The target is the ATP synthase epsilon chain from Verrucomicrobiota.

Target sequence: MRVFSLIVRDPTHVIRRDDVVSFVGADASGSFGILAGHERFLTSLRFGLARFRIAGDDGINYLALASGLLSFRENTATICTQHFFLDRDRDRIAQALEGEIKREEADLREMHTIARNLEREMLRRLWELGRTAPRRVL

Starting nanobody, numbered sequentially along the chain: QVQLQESGGGLVQPGGSLRLSCAASGSNVIIIFMGWYRQVPGKERELVATIARNGGTNFADSARGRFTISRGNAKNTVYLQMNNLKPEDTAVYYCWSWADNDLDPETWGQGTQVTVSS

All structures and binding effects described here are predicted by computation, with no input from experiment.

## Candidate 1: W96Q

The starting design serves as the first template. W96Q replaces a CDR3 tryptophan that only grazes target R53. Predicted affinity falls, and the complex has no reliable pose. So marginal a contact hardly explains the loss; the large ring may instead support the binder's own loop.

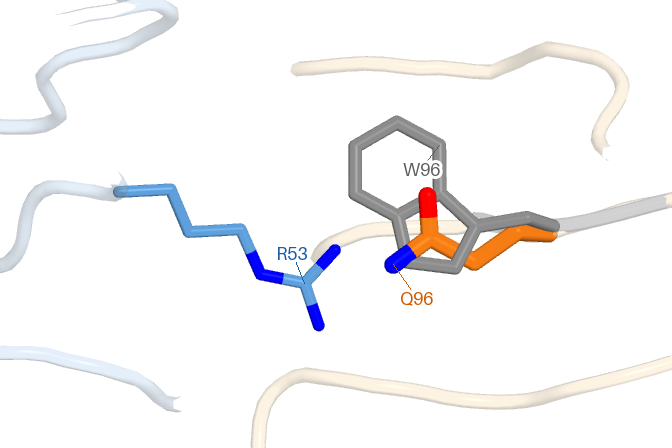
W96Q overlaid on the template's pose near target R53, with the old side chain gray, the new one orange and target residues blue. Each close-up shows one of several predicted models, with close polar atoms joined by dashes; some don't hold up in repeat predictions, and the text doesn't count them.

## Candidate 2: D100K

In CDR3, D100 hydrogen-bonds to target S31 and rests against it, and D100K reverses its charge. The result is a predicted loss, with no dependable binding mode. Lysine probably cannot reproduce the hydrogen bond, and its positive charge may suit this arginine-rich surface poorly.

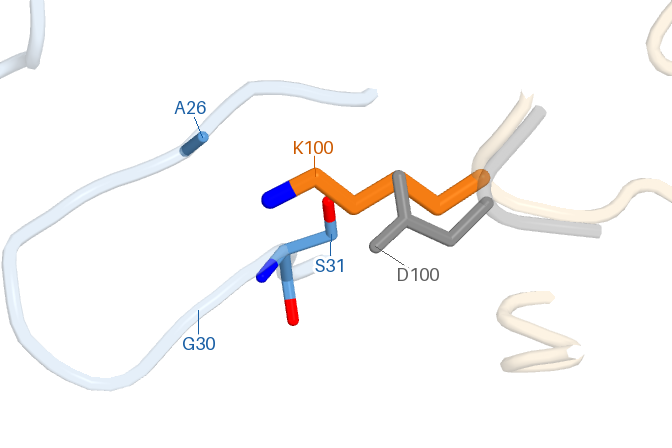
D100K overlaid on the template's pose, with target A26, G30 and S31.

## Candidate 3: W96D

W96D puts an acid in place of the tryptophan at the fringe of target R53. Predicted affinity drops, and the binder's placement is uncertain. Two smaller polar replacements now behave alike, suggesting that aromatic bulk matters more here than a charge complementary to the arginine.

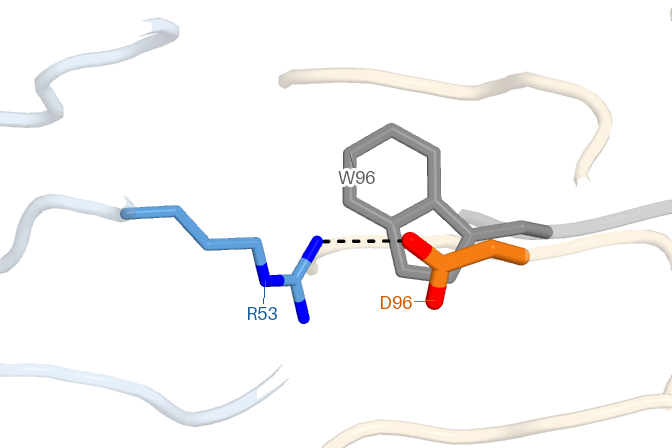
W96D near target R53.

## Candidate 4: D102Y

D102Y changes a CDR3 residue whose backbone hydrogen-bonds to target R51. A predicted loss follows, without a trustworthy pose. Tyrosine has the same backbone groups, so the cause may be added bulk or the removal of negative charge near the arginine.

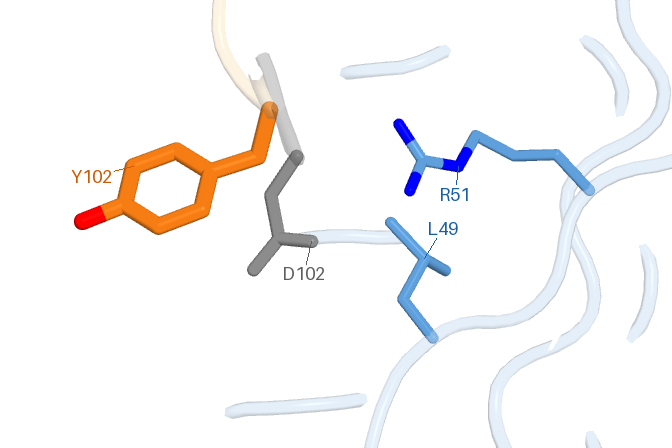
D102Y with target L49 and R51.

## Candidate 5: F59P

F59, in CDR2, makes only glancing contact with target M1 and R2. With F59P, predicted affinity falls and no well-defined complex emerges. Proline restricts the backbone and lacks an amide hydrogen, which could disturb neighboring binder N58, a residue that touches both of those target positions.

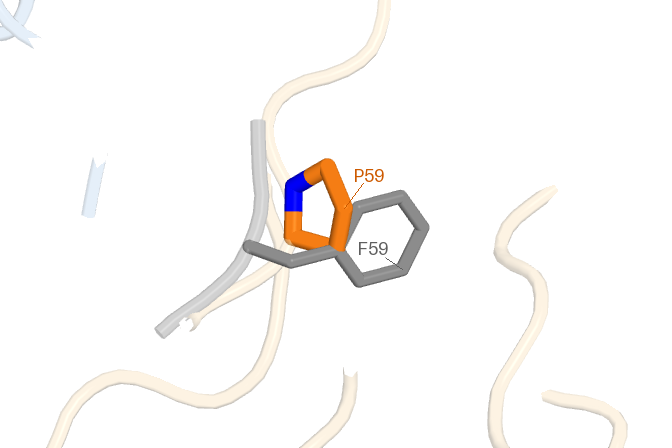
F59P, with no target residue close enough to be drawn.

## Candidate 6: F33W

F33W enlarges a CDR1 ring that lies against target S22, V24, G33 and L35. This brings a predicted loss and leaves the pose unresolved. Phenylalanine likely fits closely against this patch of strand and loop, leaving little room for an indole.

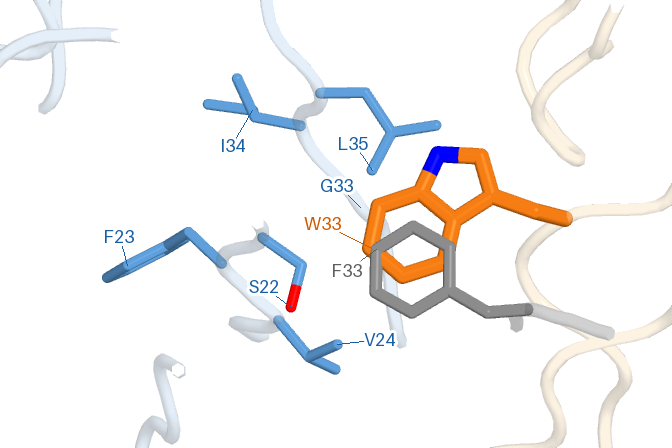
F33W with target S22, F23, V24, G33, I34 and L35.

## Candidate 7: D104Y

D104Y replaces a CDR3 aspartate that scarcely reaches R90, in a target helix. Predicted affinity rises. Y104 lies against R90, and binder D102 gains contact with target L49. An aromatic face can cover an arginine's aliphatic stem or flat guanidinium group, which plausibly accounts for the gain. This candidate becomes the template.

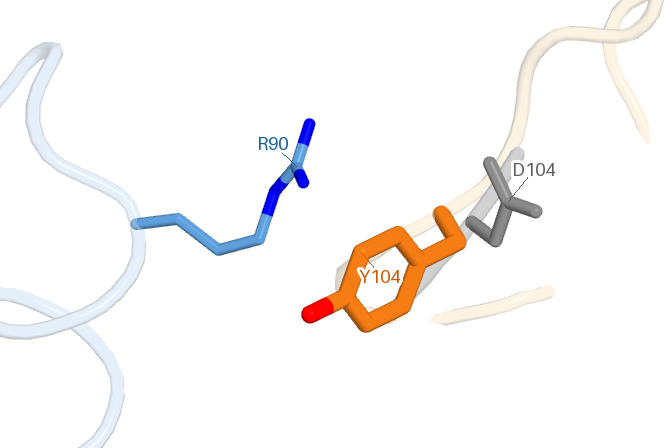
D104Y beside target R90.

## Candidate 8: W98D

W98 in CDR3 spreads across target V24, R51, R53 and I60, and W98D exchanges it for a small acid. The predicted gain is large. D98 forms salt bridges with both R51 and R53. Elsewhere, binder R45 pairs with target D58, binder W96 settles against target R53, and the backbone of binder A99 hydrogen-bonds to target R51.

A carboxylate apparently suits the paired arginines better than a bulky ring, and the smaller residue may let its neighbors approach more closely. The template now carries D104Y+W98D.

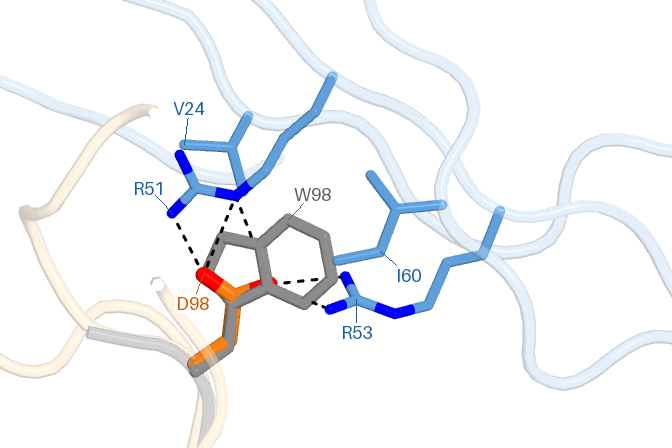
W98D with target V24, R51, R53 and I60.

## Candidate 9: L103D

L103D alters a CDR3 leucine that contacts target L49 and R90 while its backbone hydrogen-bonds to target Y62 and R90. Predicted affinity falls sharply. D103 makes a salt bridge with R90 but gives up the leucine's contacts. Binder Y104 also leaves R90, and binder P105 leaves target I60.

New contacts from binder F33 to target F23 and from the binder D102 backbone to target R90 do not compensate. The leucine probably anchors this stretch of loop through nonpolar packing.

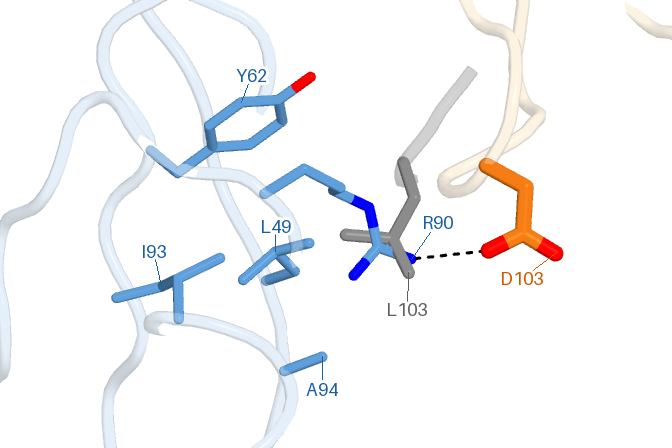
L103D with target L49, Y62, R90, I93 and A94.

## Candidate 10: N54T

N54T replaces a CDR2 asparagine that hydrogen-bonds to target H38. Predicted affinity is essentially unchanged, and the template is retained. T54 has no persistent partner on the target, so the original hydrogen bond seems to contribute little.

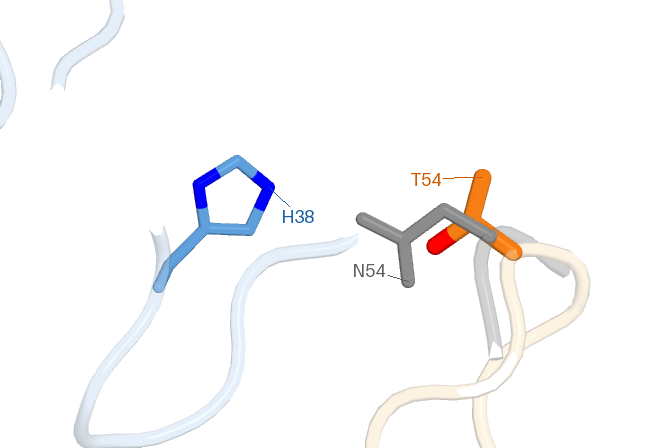
N54T near target H38.

## Candidate 11: D98G

D98G removes the side chain that bridges target R51 and R53. A large predicted loss results, and the binder cannot be placed with confidence. The benefit of aspartate therefore seems to depend on its carboxylate, beyond simply clearing away tryptophan, although glycine may also loosen the loop.

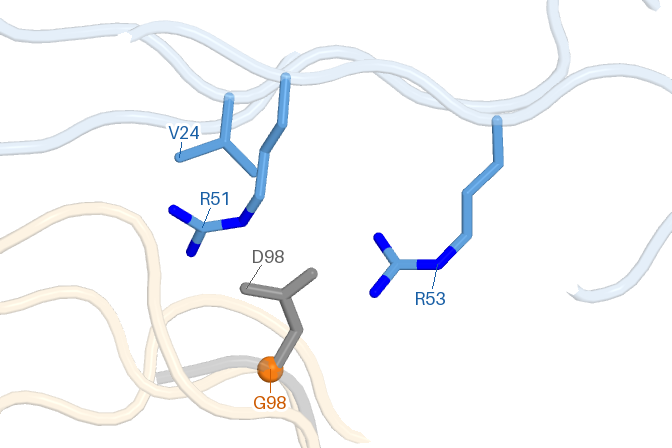
D98G overlaid on the template's pose, with target V24, R51 and R53.

## Candidate 12: P105H

P105 in CDR3 sits against target R51 and I60. Under P105H, predicted affinity declines. Histidine keeps both contacts and adds hydrogen bonds to target R51 and Y62, while binder F33 reaches target F23 and the binder N101 backbone bonds to target R51.

However, binder D98 loses its salt bridge to target R53, and binder L103 loses its backbone bond to target Y62. Proline may hold the loop in the shape those interactions require.

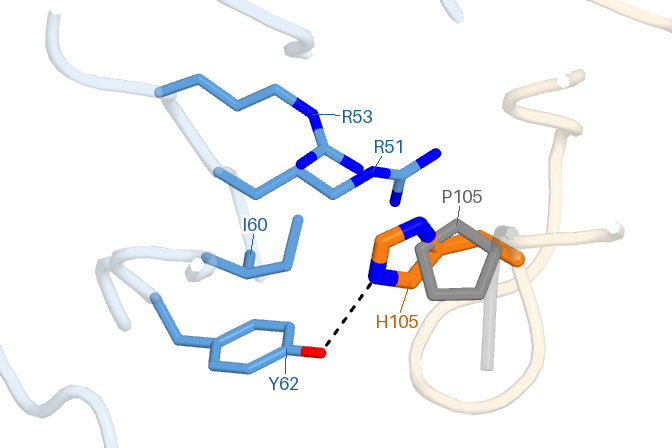
P105H with target R51, R53, I60 and Y62.

## Candidate 13: A99S

A99S adds a hydroxyl to a CDR3 residue that engages target R51 through its backbone. There is no appreciable predicted change, and the template stands. The backbone hydrogen bond persists. Binder D102 gains a salt bridge to target R51 while binder D100 disengages from target S31, shifts that may offset each other.

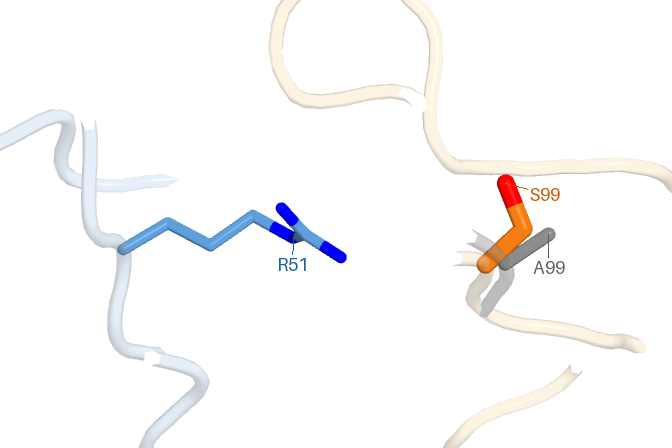
A99S beside target R51.

## Candidate 14: P105L

P105L puts a flexible hydrophobic residue in place of the proline that touches target R51 and I60. Predicted affinity falls steeply. L105 keeps no stable target contact, binder D102 and L103 both lose target L49, and binder R45 loses its salt bridge to target D58. As with histidine, the disruption spreads beyond the substitution, consistent with proline organizing the loop.

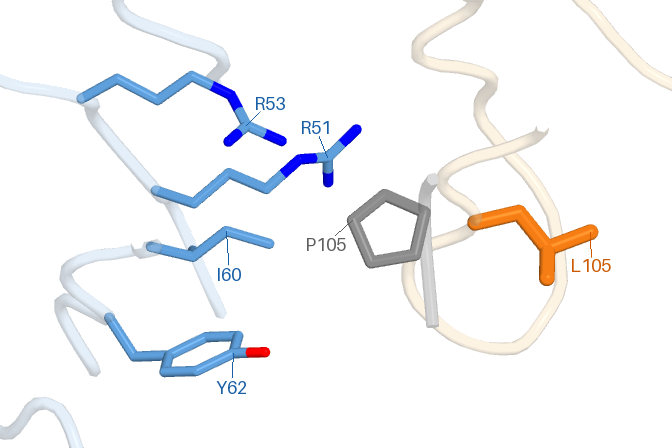
P105L with target R51, R53, I60 and Y62.

## Candidate 15: Y104V

Y104V exchanges the ring lying against target R90 for a short, branched side chain. The outcome is a large predicted loss. Valine hardly reaches R90. Binder L103 loses its contacts with target L49 and Y62, and binder P105 loses target I60, although binder F33 gains target F23. Hydrophobicity alone appears insufficient without a ring's reach and flat surface.

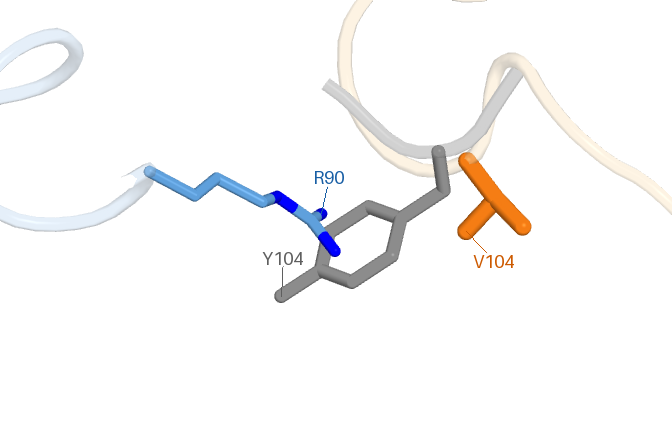
Y104V near target R90.

## Candidate 16: A99Y

A99Y places a large ring on the alanine whose backbone bonds to target R51. Predicted affinity holds about level, and the substitution is not kept. The backbone bond survives, while binder D100 no longer rests against target S31. With alanine, serine and tyrosine comparable, this side chain probably points away from the interface.

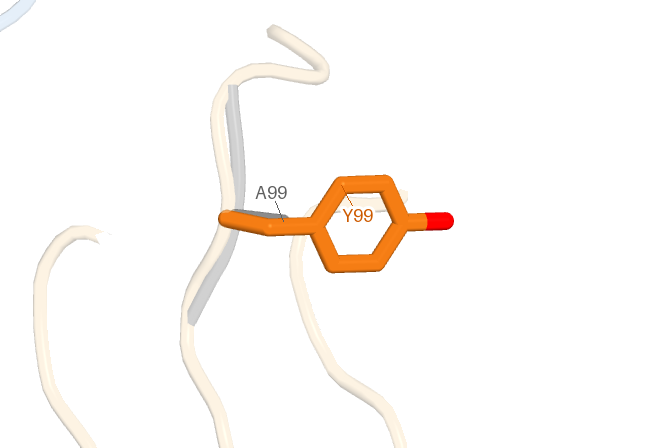
A99Y, with no target residue near enough to be drawn.

## Candidate 17: Y104W

Y104W offers a larger ring in place of the tyrosine contacting target R90. The predicted effect is neutral, so tyrosine stays. Tryptophan lies against R90 as well, suggesting that the position calls for an aromatic surface and does not depend on the tyrosine hydroxyl.

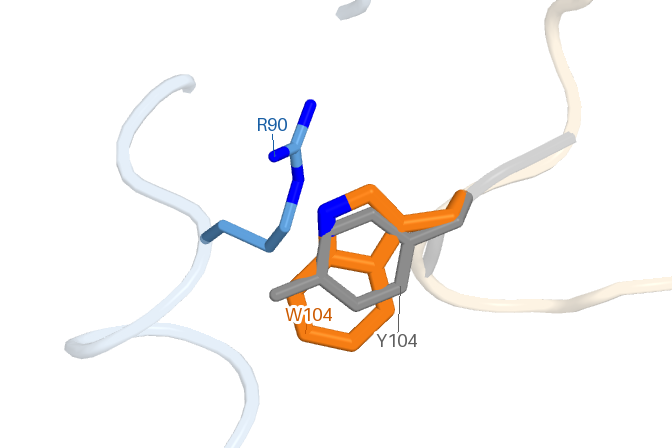
Y104W beside target R90.

## Candidate 18: I32D

I32D introduces a charge into CDR1, where isoleucine contacts target V24 and S31. Predicted affinity drops markedly, and no credible pose remains. Aspartate likely sacrifices nonpolar contact with the valine and pays a desolvation cost without a well-placed positive partner.

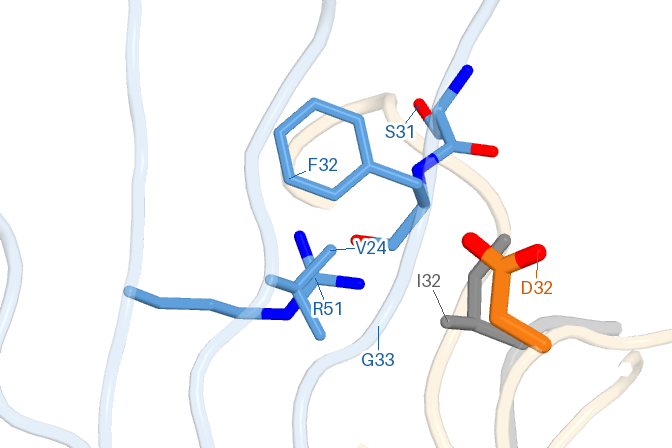
I32D overlaid on the template's pose, with target V24, S31, F32, G33 and R51.

## Final design and target preferences

The best design is candidate 8, carrying D104Y+W98D. Its interface is modelled with confidence, and its predicted affinity is far above that of the starting nanobody.

Final sequence: QVQLQESGGGLVQPGGSLRLSCAASGSNVIIIFMGWYRQVPGKERELVATIARNGGTNFADSARGRFTISRGNAKNTVYLQMNNLKPEDTAVYYCWSDADNDLYPETWGQGTQVTVSS

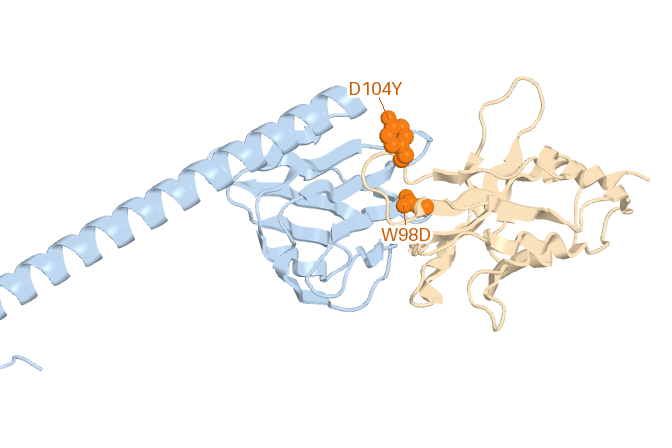
The final complex, with the target pale blue, the binder pale orange and the side chains that differ from the start as orange spheres.

The predictions favor a CDR3 that meets the target's arginines in two ways. Target R51 and R53 call for an acid at binder position 98, supported by binder E106 pairing with R53. Target R90 is best met by tyrosine or tryptophan at binder position 104 and by leucine at 103, which also contacts target L49. Proline at 105 appears to maintain this arrangement, and tryptophan at 96 and aspartate at 100 and 102 outperform the replacements tried.

In CDR1, the predictions favor nonpolar I32 and F33 against the patch around target V24 and L35. Binder positions 54 and 99 tolerate the substitutions tested, with no predicted benefit.

Changes to avoid are acids at binder positions 32, 96 and 103, lysine at 100, tryptophan at 33, tyrosine at 102, proline at 59, glycine at 98, and loss of the ring at 96, 104 or 105. A new salt bridge or hydrogen bond can accompany a predicted loss when the surrounding loop gives up its existing contacts.